The target is an HTH hxlR-type domain-containing protein from Pseudomonadota. Its site is an arginine-rich surface formed by helices, neighbouring strands and a loop. All structures and binding effects described here are computed, and none has been measured in an experiment.

Target sequence: MTLNAKNDKYGCPVCEKIAREEGLMNDVDDTPYCPVEKTLSLIGGKYKALILWRLMEGPMRFSQLARIVTGATPRTLTRQLRELEDDHLVHRHVYAEVPVRVEYSLTPQGESIYPILASMYRWGSGYLKAHGKKVGCAMKPPAGMETEEEDEAAAA

Starting minibinder, 64 residues: SLTGPEISVMKAMLERQIARADARIAELRENPRPGSDEAIARTLQSEHEWFYQLDHLEDEEAAQ

Predicted complex (target, then binder):
Amino acid sequence: MTLNAKNDKYGCPVCEKIAREEGLMNDVDDTPYCPVEKTLSLIGGKYKALILWRLMEGPMRFSQLARIVTGATPRTLTRQLRELEDDHLVHRHVYAEVPVRVEYSLTPQGESIYPILASMYRWGSGYLKAHGKKVGCAMKPPAGMETEEEDEAAAA
Amino acid sequence: SLTGPEISVMKAMLERQIARADARIAELRENPRPGSDEAIARTLQSEHEWFYQLDHLEDEEAAQ
């Protein structure tokens, strides 16, 4: 979903209505964007949040990401990385070696998404536990979350 | 600055390399031997670069 990328499509119906009523829509595309929809468009693809979460641990090569993101084909994972790069959340480092080494890492803007992902982790963990499911993320839980899980384990 | 025919030729070359990489990975998985995991990883990294280039060419073609 694009918030106003190409023409007559806007990502937020309320934002569209406000823009029309205020006379803000014209030949110059200055339609306001819904911040929540923008955030979802940046991280809401099938694997983007997981890629960003794992890159919090440090730079990774494609084959390392492919091993972690097990549901993605190489084509799909490549597209997700290109989109994250185009959105300035991920940086692609090319090292002139033989053979060429390519590594992916977070930009400062990509790193700044951490509080959002941590909140998603906390909420998702609670949802999984409420439905009798185990948490399967290899990355360490956000701070504070470990204390709550330790308390639950001790009570059991 | 690539023309439509030049883009088509480059895409065909990349698609051939991708197909070879897929076949190589399949062979390594069917016939495991010492070093297969590393060879699969290297082949995946090459295949990724070819997909990366292919997607870039498709973007250029659409923008023509």

Below, residues numbered up to 60 are the binder's, and those from 61 upward are the target's. The binder docks through its second helix, where all mutations lie unless noted. His48, Phe51 and Tyr52 form the centre of its binding face, flanked by acidic side chains that pair with target arginines. Each variant is made from, and compared with, the current lead, initially the starting design.

Problem: What do E49Q, Y52D and L54F do together?

Solution: The variant underperforms in silico and docks differently. Gln49 loses the salt bridge to target Arg92. Asp52 pairs with Arg67, abandoning the tyrosine's contacts with Arg82, Glu85 and Arg92. Phe54 lies against Phe62 and Pro74, apparently without making up the loss.

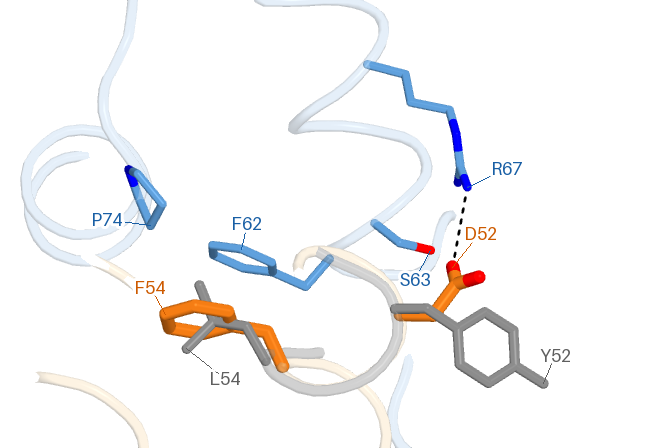
Y52D and L54F near target Phe62, Arg67 and Pro74, with the old binder laid onto the new pose (old side chains gray, new orange, target blue). In every panel, a dashed line is a polar contact in that particular model; the discussion ignores those that don't recur across predictions.

Problem: How does the combination H48D, E49K and L54I fare?

Solution: It is predicted to be very harmful, and no reliable complex emerges. His48 normally nestles against target Phe62 and hydrogen-bonds to Thr78 and Tyr104. Removing that ring while placing a positive charge opposite Arg92 probably undermines the interface.

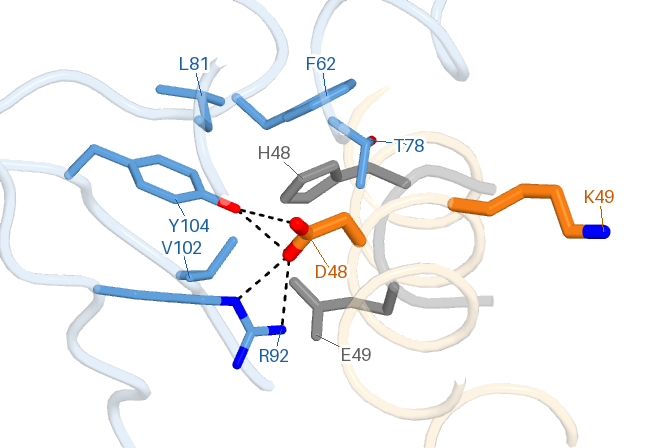
H48D and E49K with target Phe62, Thr78, Arg92 and Tyr104.

Problem: What follows from F51M, Y52K and L54M?

Solution: The variant underperforms badly, with its placement uncertain. It gives up the Phe51 ring over target Pro74, Arg75 and Thr78, and the Tyr52 ring against Arg82 and Arg92. Those last arginines may also repel the lysine.

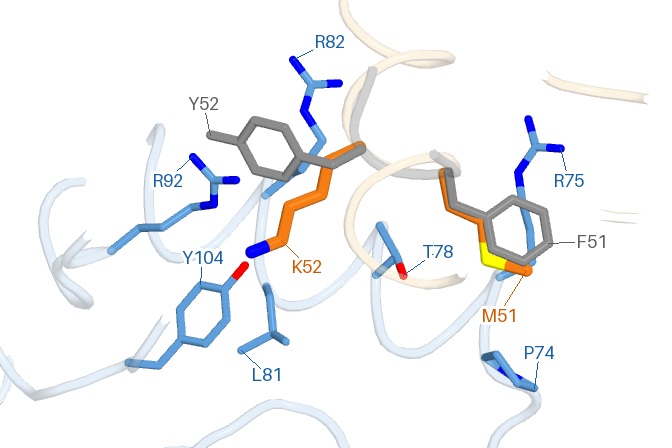
F51M and Y52K laid onto the earlier pose, near target Pro74, Arg75, Arg82 and Arg92.

Problem: What is the effect of Y52G, D55E and E58D?

Solution: The predicted harm is large. Gly52 has no side chain to replace the tyrosine's contacts. Both original acids pair with target Arg75 and Arg79, whereas Glu55 shifts its salt bridge to Arg82 and Asp58 finds no lasting partner. Glycine may also loosen the helix.

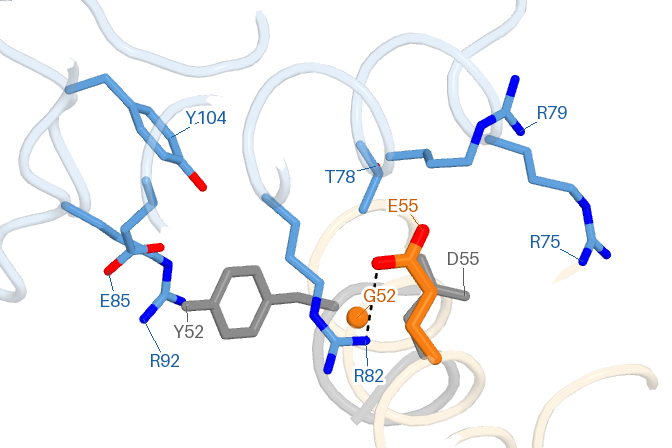
D55E and Y52G with target Arg75, Arg79, Arg82 and Glu85.

Problem: How do A41Y, L44I and Y52E compare with the current lead?

Solution: They fall far below it in silico, giving no dependable docking. Ala41 and Leu44 only graze the target, so the likelier cause is losing Tyr52 and putting a negative charge near its partner, target Glu85.

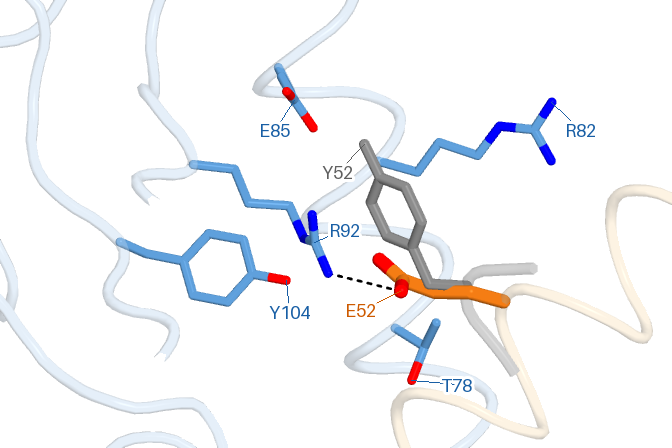
Y52E with target Arg82, Glu85 and Arg92.

Problem: What happens with L44F, Y52D and L54F?

Solution: This set is predicted to be strongly harmful, leaving the binding mode unresolved. Rings added in place of two peripheral leucines seem unable to substitute for the central tyrosine.

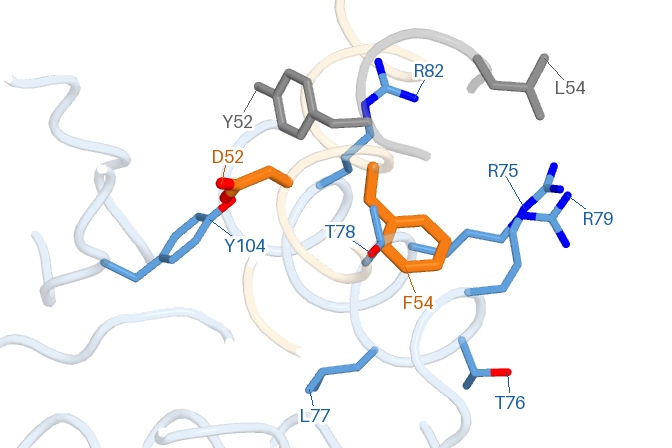
Y52D and L54F laid onto the earlier pose, near target Arg75, Thr78 and Arg82.

Problem: Where do A41K, H48Q and D55F leave the design?

Solution: It underperforms by a wide margin and cannot be placed with confidence. The His48 ring and the Asp55 charge both disappear, and a lysine joins the face presented to a positive site. Their separate effects cannot be read from this variant.

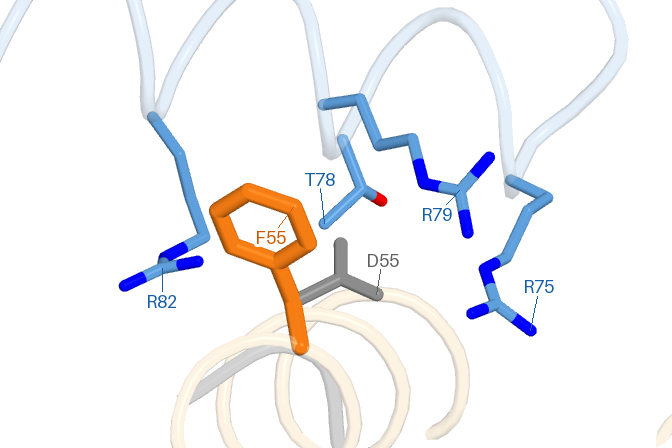
D55F laid onto the earlier pose, near target Arg75, Thr78, Arg79 and Arg82.

Problem: What is predicted for L44F, H48S and E58K?

Solution: The mutations are very harmful in the model, which settles on no trustworthy arrangement. Serine is probably too small to fill the histidine's place, and Lys58 reverses a charge that pairs with target Arg75 and Arg79.

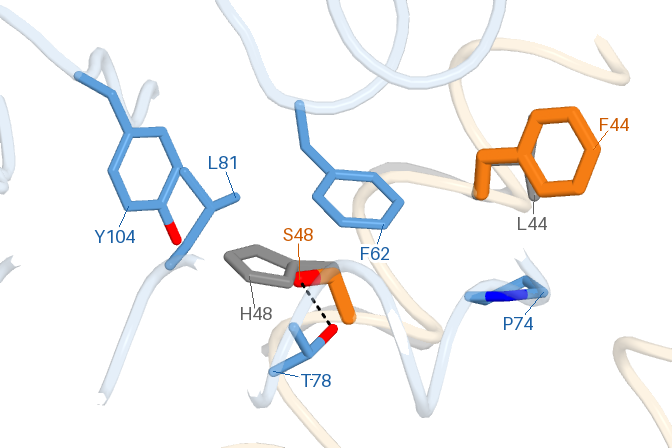
H48S and L44F with target Phe62, Pro74, Thr78 and Tyr104.

Problem: How does a variant with E47I, F51D and L54Q perform?

Solution: It underperforms in silico. Ile47, like the glutamate, only brushes target Pro74. Asp51 gains a salt bridge and a hydrogen bond to Arg75, which Gln54 also contacts. These gains seem worth less than an aromatic ring covering Pro74.

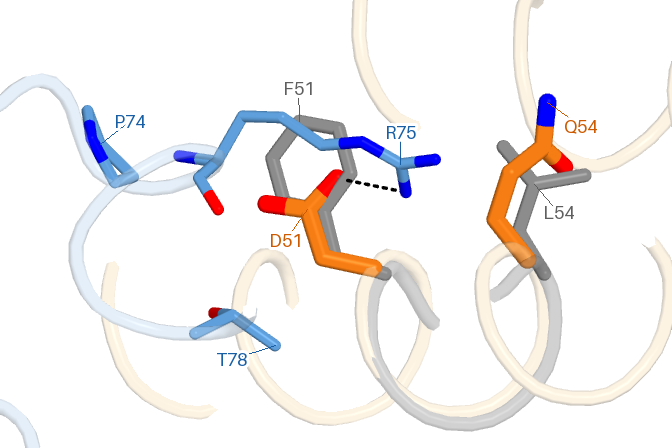
F51D and L54Q with target Pro74, Arg75 and Thr78.

Problem: What comes of E49D, E58N and D59E?

Solution: They are predicted to be harmful. Asp49 and Glu59 keep their salt bridges, but Asn58 lets go of target Arg75 and Arg79, and binder Asp55 also loses its bridge to Arg75. The longer Glu59 approaches target Asp86, possibly adding repulsion.

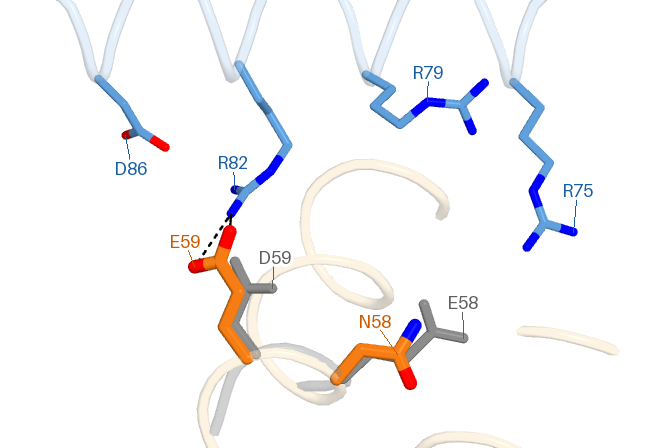
D59E and E58N with target Arg75, Arg79, Arg82 and Asp86.

Problem: How does the design respond to A41S, F51R and E58D?

Solution: It underperforms severely, with no credible docked structure. Replacing the Phe51 ring with a positive side chain beside target Arg75 is a plausible cause, and shortening the acid at 58 may contribute.

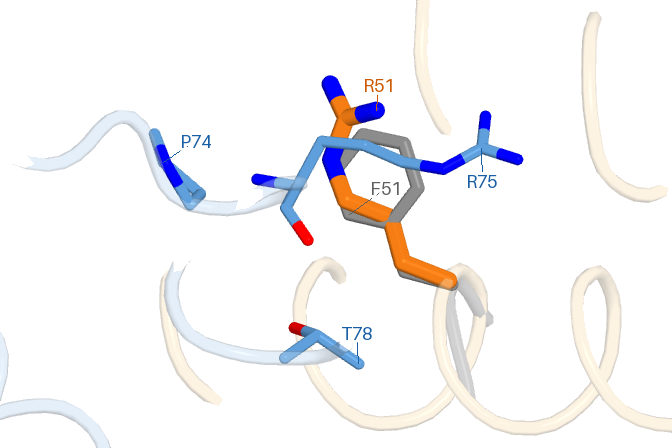
F51R laid onto the earlier pose, near target Pro74, Arg75 and Thr78.

Problem: What do L44M, E49M and L54F bring?

Solution: The result is a large predicted setback. Met49 trades the salt bridge to target Arg92 for nonpolar contact with Val94 and Val102, while binder Gln45 loses its hold on Ser63. Met44 remains marginal and Phe54 leans on Arg75. The added packing seems a poor exchange for those polar links.

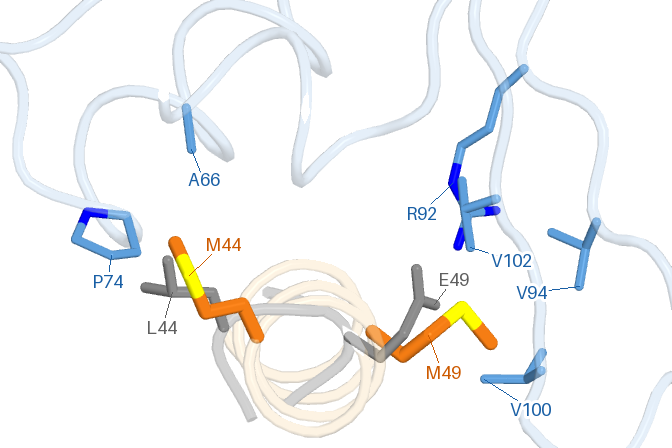
E49M and L44M with target Pro74, Arg92, Val94 and Val102.

Problem: What is the outcome of A41D, R42Q and E47M?

Solution: The variant outperforms in silico and becomes the current lead. Where alanine only skims target Ser63, Asp41 rests against it and forms a salt bridge with Arg67. Met47 makes fuller contact with the nonpolar ring of Pro74, and position 42 stays unengaged. The new charge pair is a likely contributor, though it is not isolated.

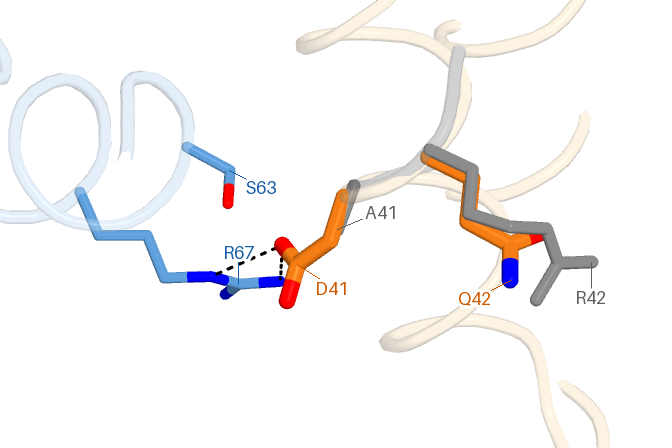
A41D and R42Q with target Ser63 and Arg67.

Problem: How do P34L, Q45D and D55F affect the current lead?

Solution: They are predicted to be helpful, and all are carried forward. Asp45 adds a salt bridge to target Arg61, which glutamine cannot form. Phe55 gives up the bridge to Arg79 but spreads across Arg75, Thr78, Arg79 and Arg82, whose long arginine side chains offer a ring ample surface. Leu34, in a loop, makes no stable contact. The earlier setback involving D55F may therefore reflect its companions or its background.

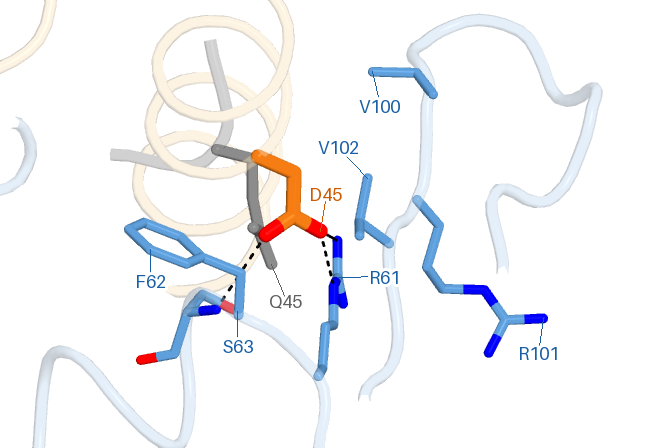
Q45D with target Arg61, Phe62 and Ser63.

Problem: What changes with M47E, Q53L and E60A?

Solution: The set is predicted to be harmless but about equal, so the current lead stays. Glu47 contacts target Pro74 as methionine does, and positions 53 and 60 remain off the interface. Methionine thus appears dispensable at 47.

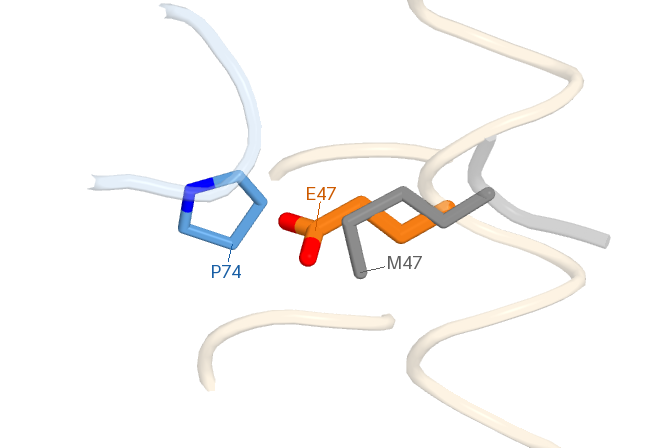
M47E with target Pro74.

Problem: How do D45Y, E49L and E58D turn out?

Solution: The variant underperforms in silico. Tyr45 finds hydrogen bonds to the backbone of target Val100 and Val102, but the mutated positions lose their salt bridges to Arg61, Arg92, Arg75 and Arg79. Charge pairing probably matters more here.

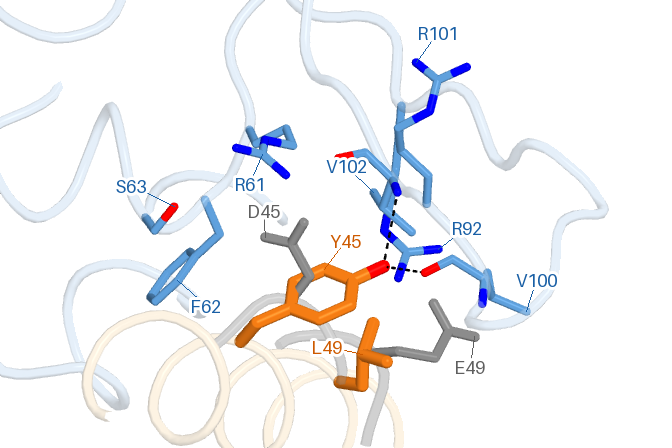
D45Y and E49L with target Arg61, Arg92, Val100 and Val102.

Problem: What results from E15K, F51Y and H56D?

Solution: This variant outperforms the current lead in silico and replaces it. Asp56 turns a glancing contact with target Arg82 into a salt bridge. Tyr51 preserves the ring's packing against Pro74, Arg75 and Thr78, while Lys15, in the first helix, has no persistent target partner. An added charge pair with the aromatic centre intact could explain the gain.

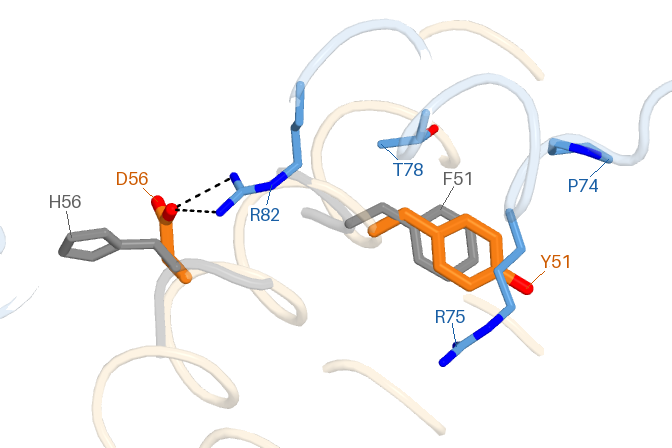
F51Y and H56D with target Pro74, Arg75, Thr78 and Arg82.

Problem: What do M47G, F55L and E58D do?

Solution: They are predicted to be harmful and are not kept. Gly47 loses target Pro74, Leu55 retains only Arg82 from the phenylalanine's broad footprint, and Asp58 no longer reaches Arg79. The smaller side chains seem to leave too much of the site uncovered.

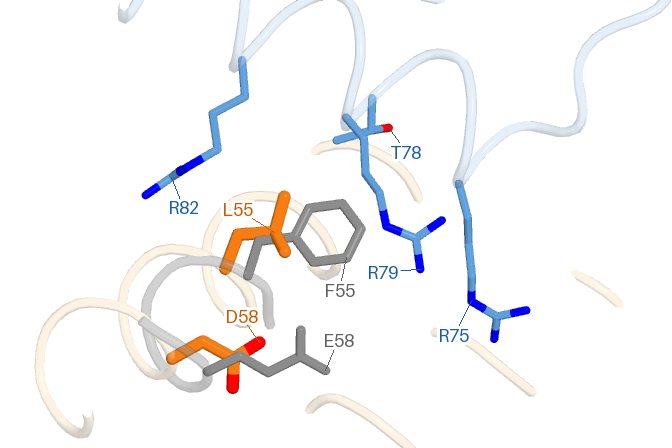
F55L and E58D with target Arg75, Thr78, Arg79 and Arg82.

The best design overall carries E15K, P34L, A41D, R42Q, Q45D, E47M, F51Y, D55F and H56D. It far outperforms the start in silico, and its interface is modelled with confidence.

Final sequence: SLTGPEISVMKAMLKRQIARADARIAELRENPRLGSDEAIDQTLDSMHEWYYQLFDLEDEEAAQ

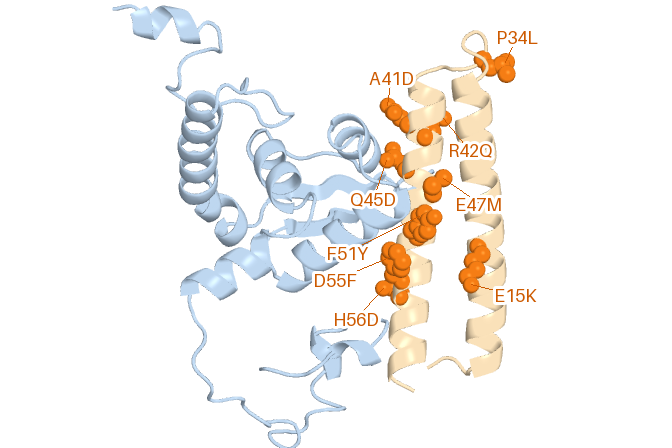
The final complex, with the target pale blue, the binder pale orange and side chains that differ from the start as orange spheres.

The predictions favor a helix with an aromatic centre and acidic flanks, although mutations come in groups and individual roles remain inferences. In the centre, binder His48 fits against target Phe62, Thr78 and Tyr104, and Tyr52 lies against Arg82 and Arg92 while hydrogen-bonding to Glu85. Phenylalanine or tyrosine at 51 covers Pro74 and Arg75, and phenylalanine at 55 spans the neighbouring arginines. Leu44 and a long side chain at 47 add packing at the edge.

On the flanks, the models favor acids that reach target arginines: Asp37 and Asp41 for Arg67, Asp45 for Arg61, Glu49 for Arg92, Glu58 for Arg79, and Asp56 and Asp59 for Arg82. They disfavor replacing His48 or Tyr52, removing the ring at 51, shortening Glu58, exchanging Glu49 for a nonpolar residue, and putting glycine or positive charge on the binding face.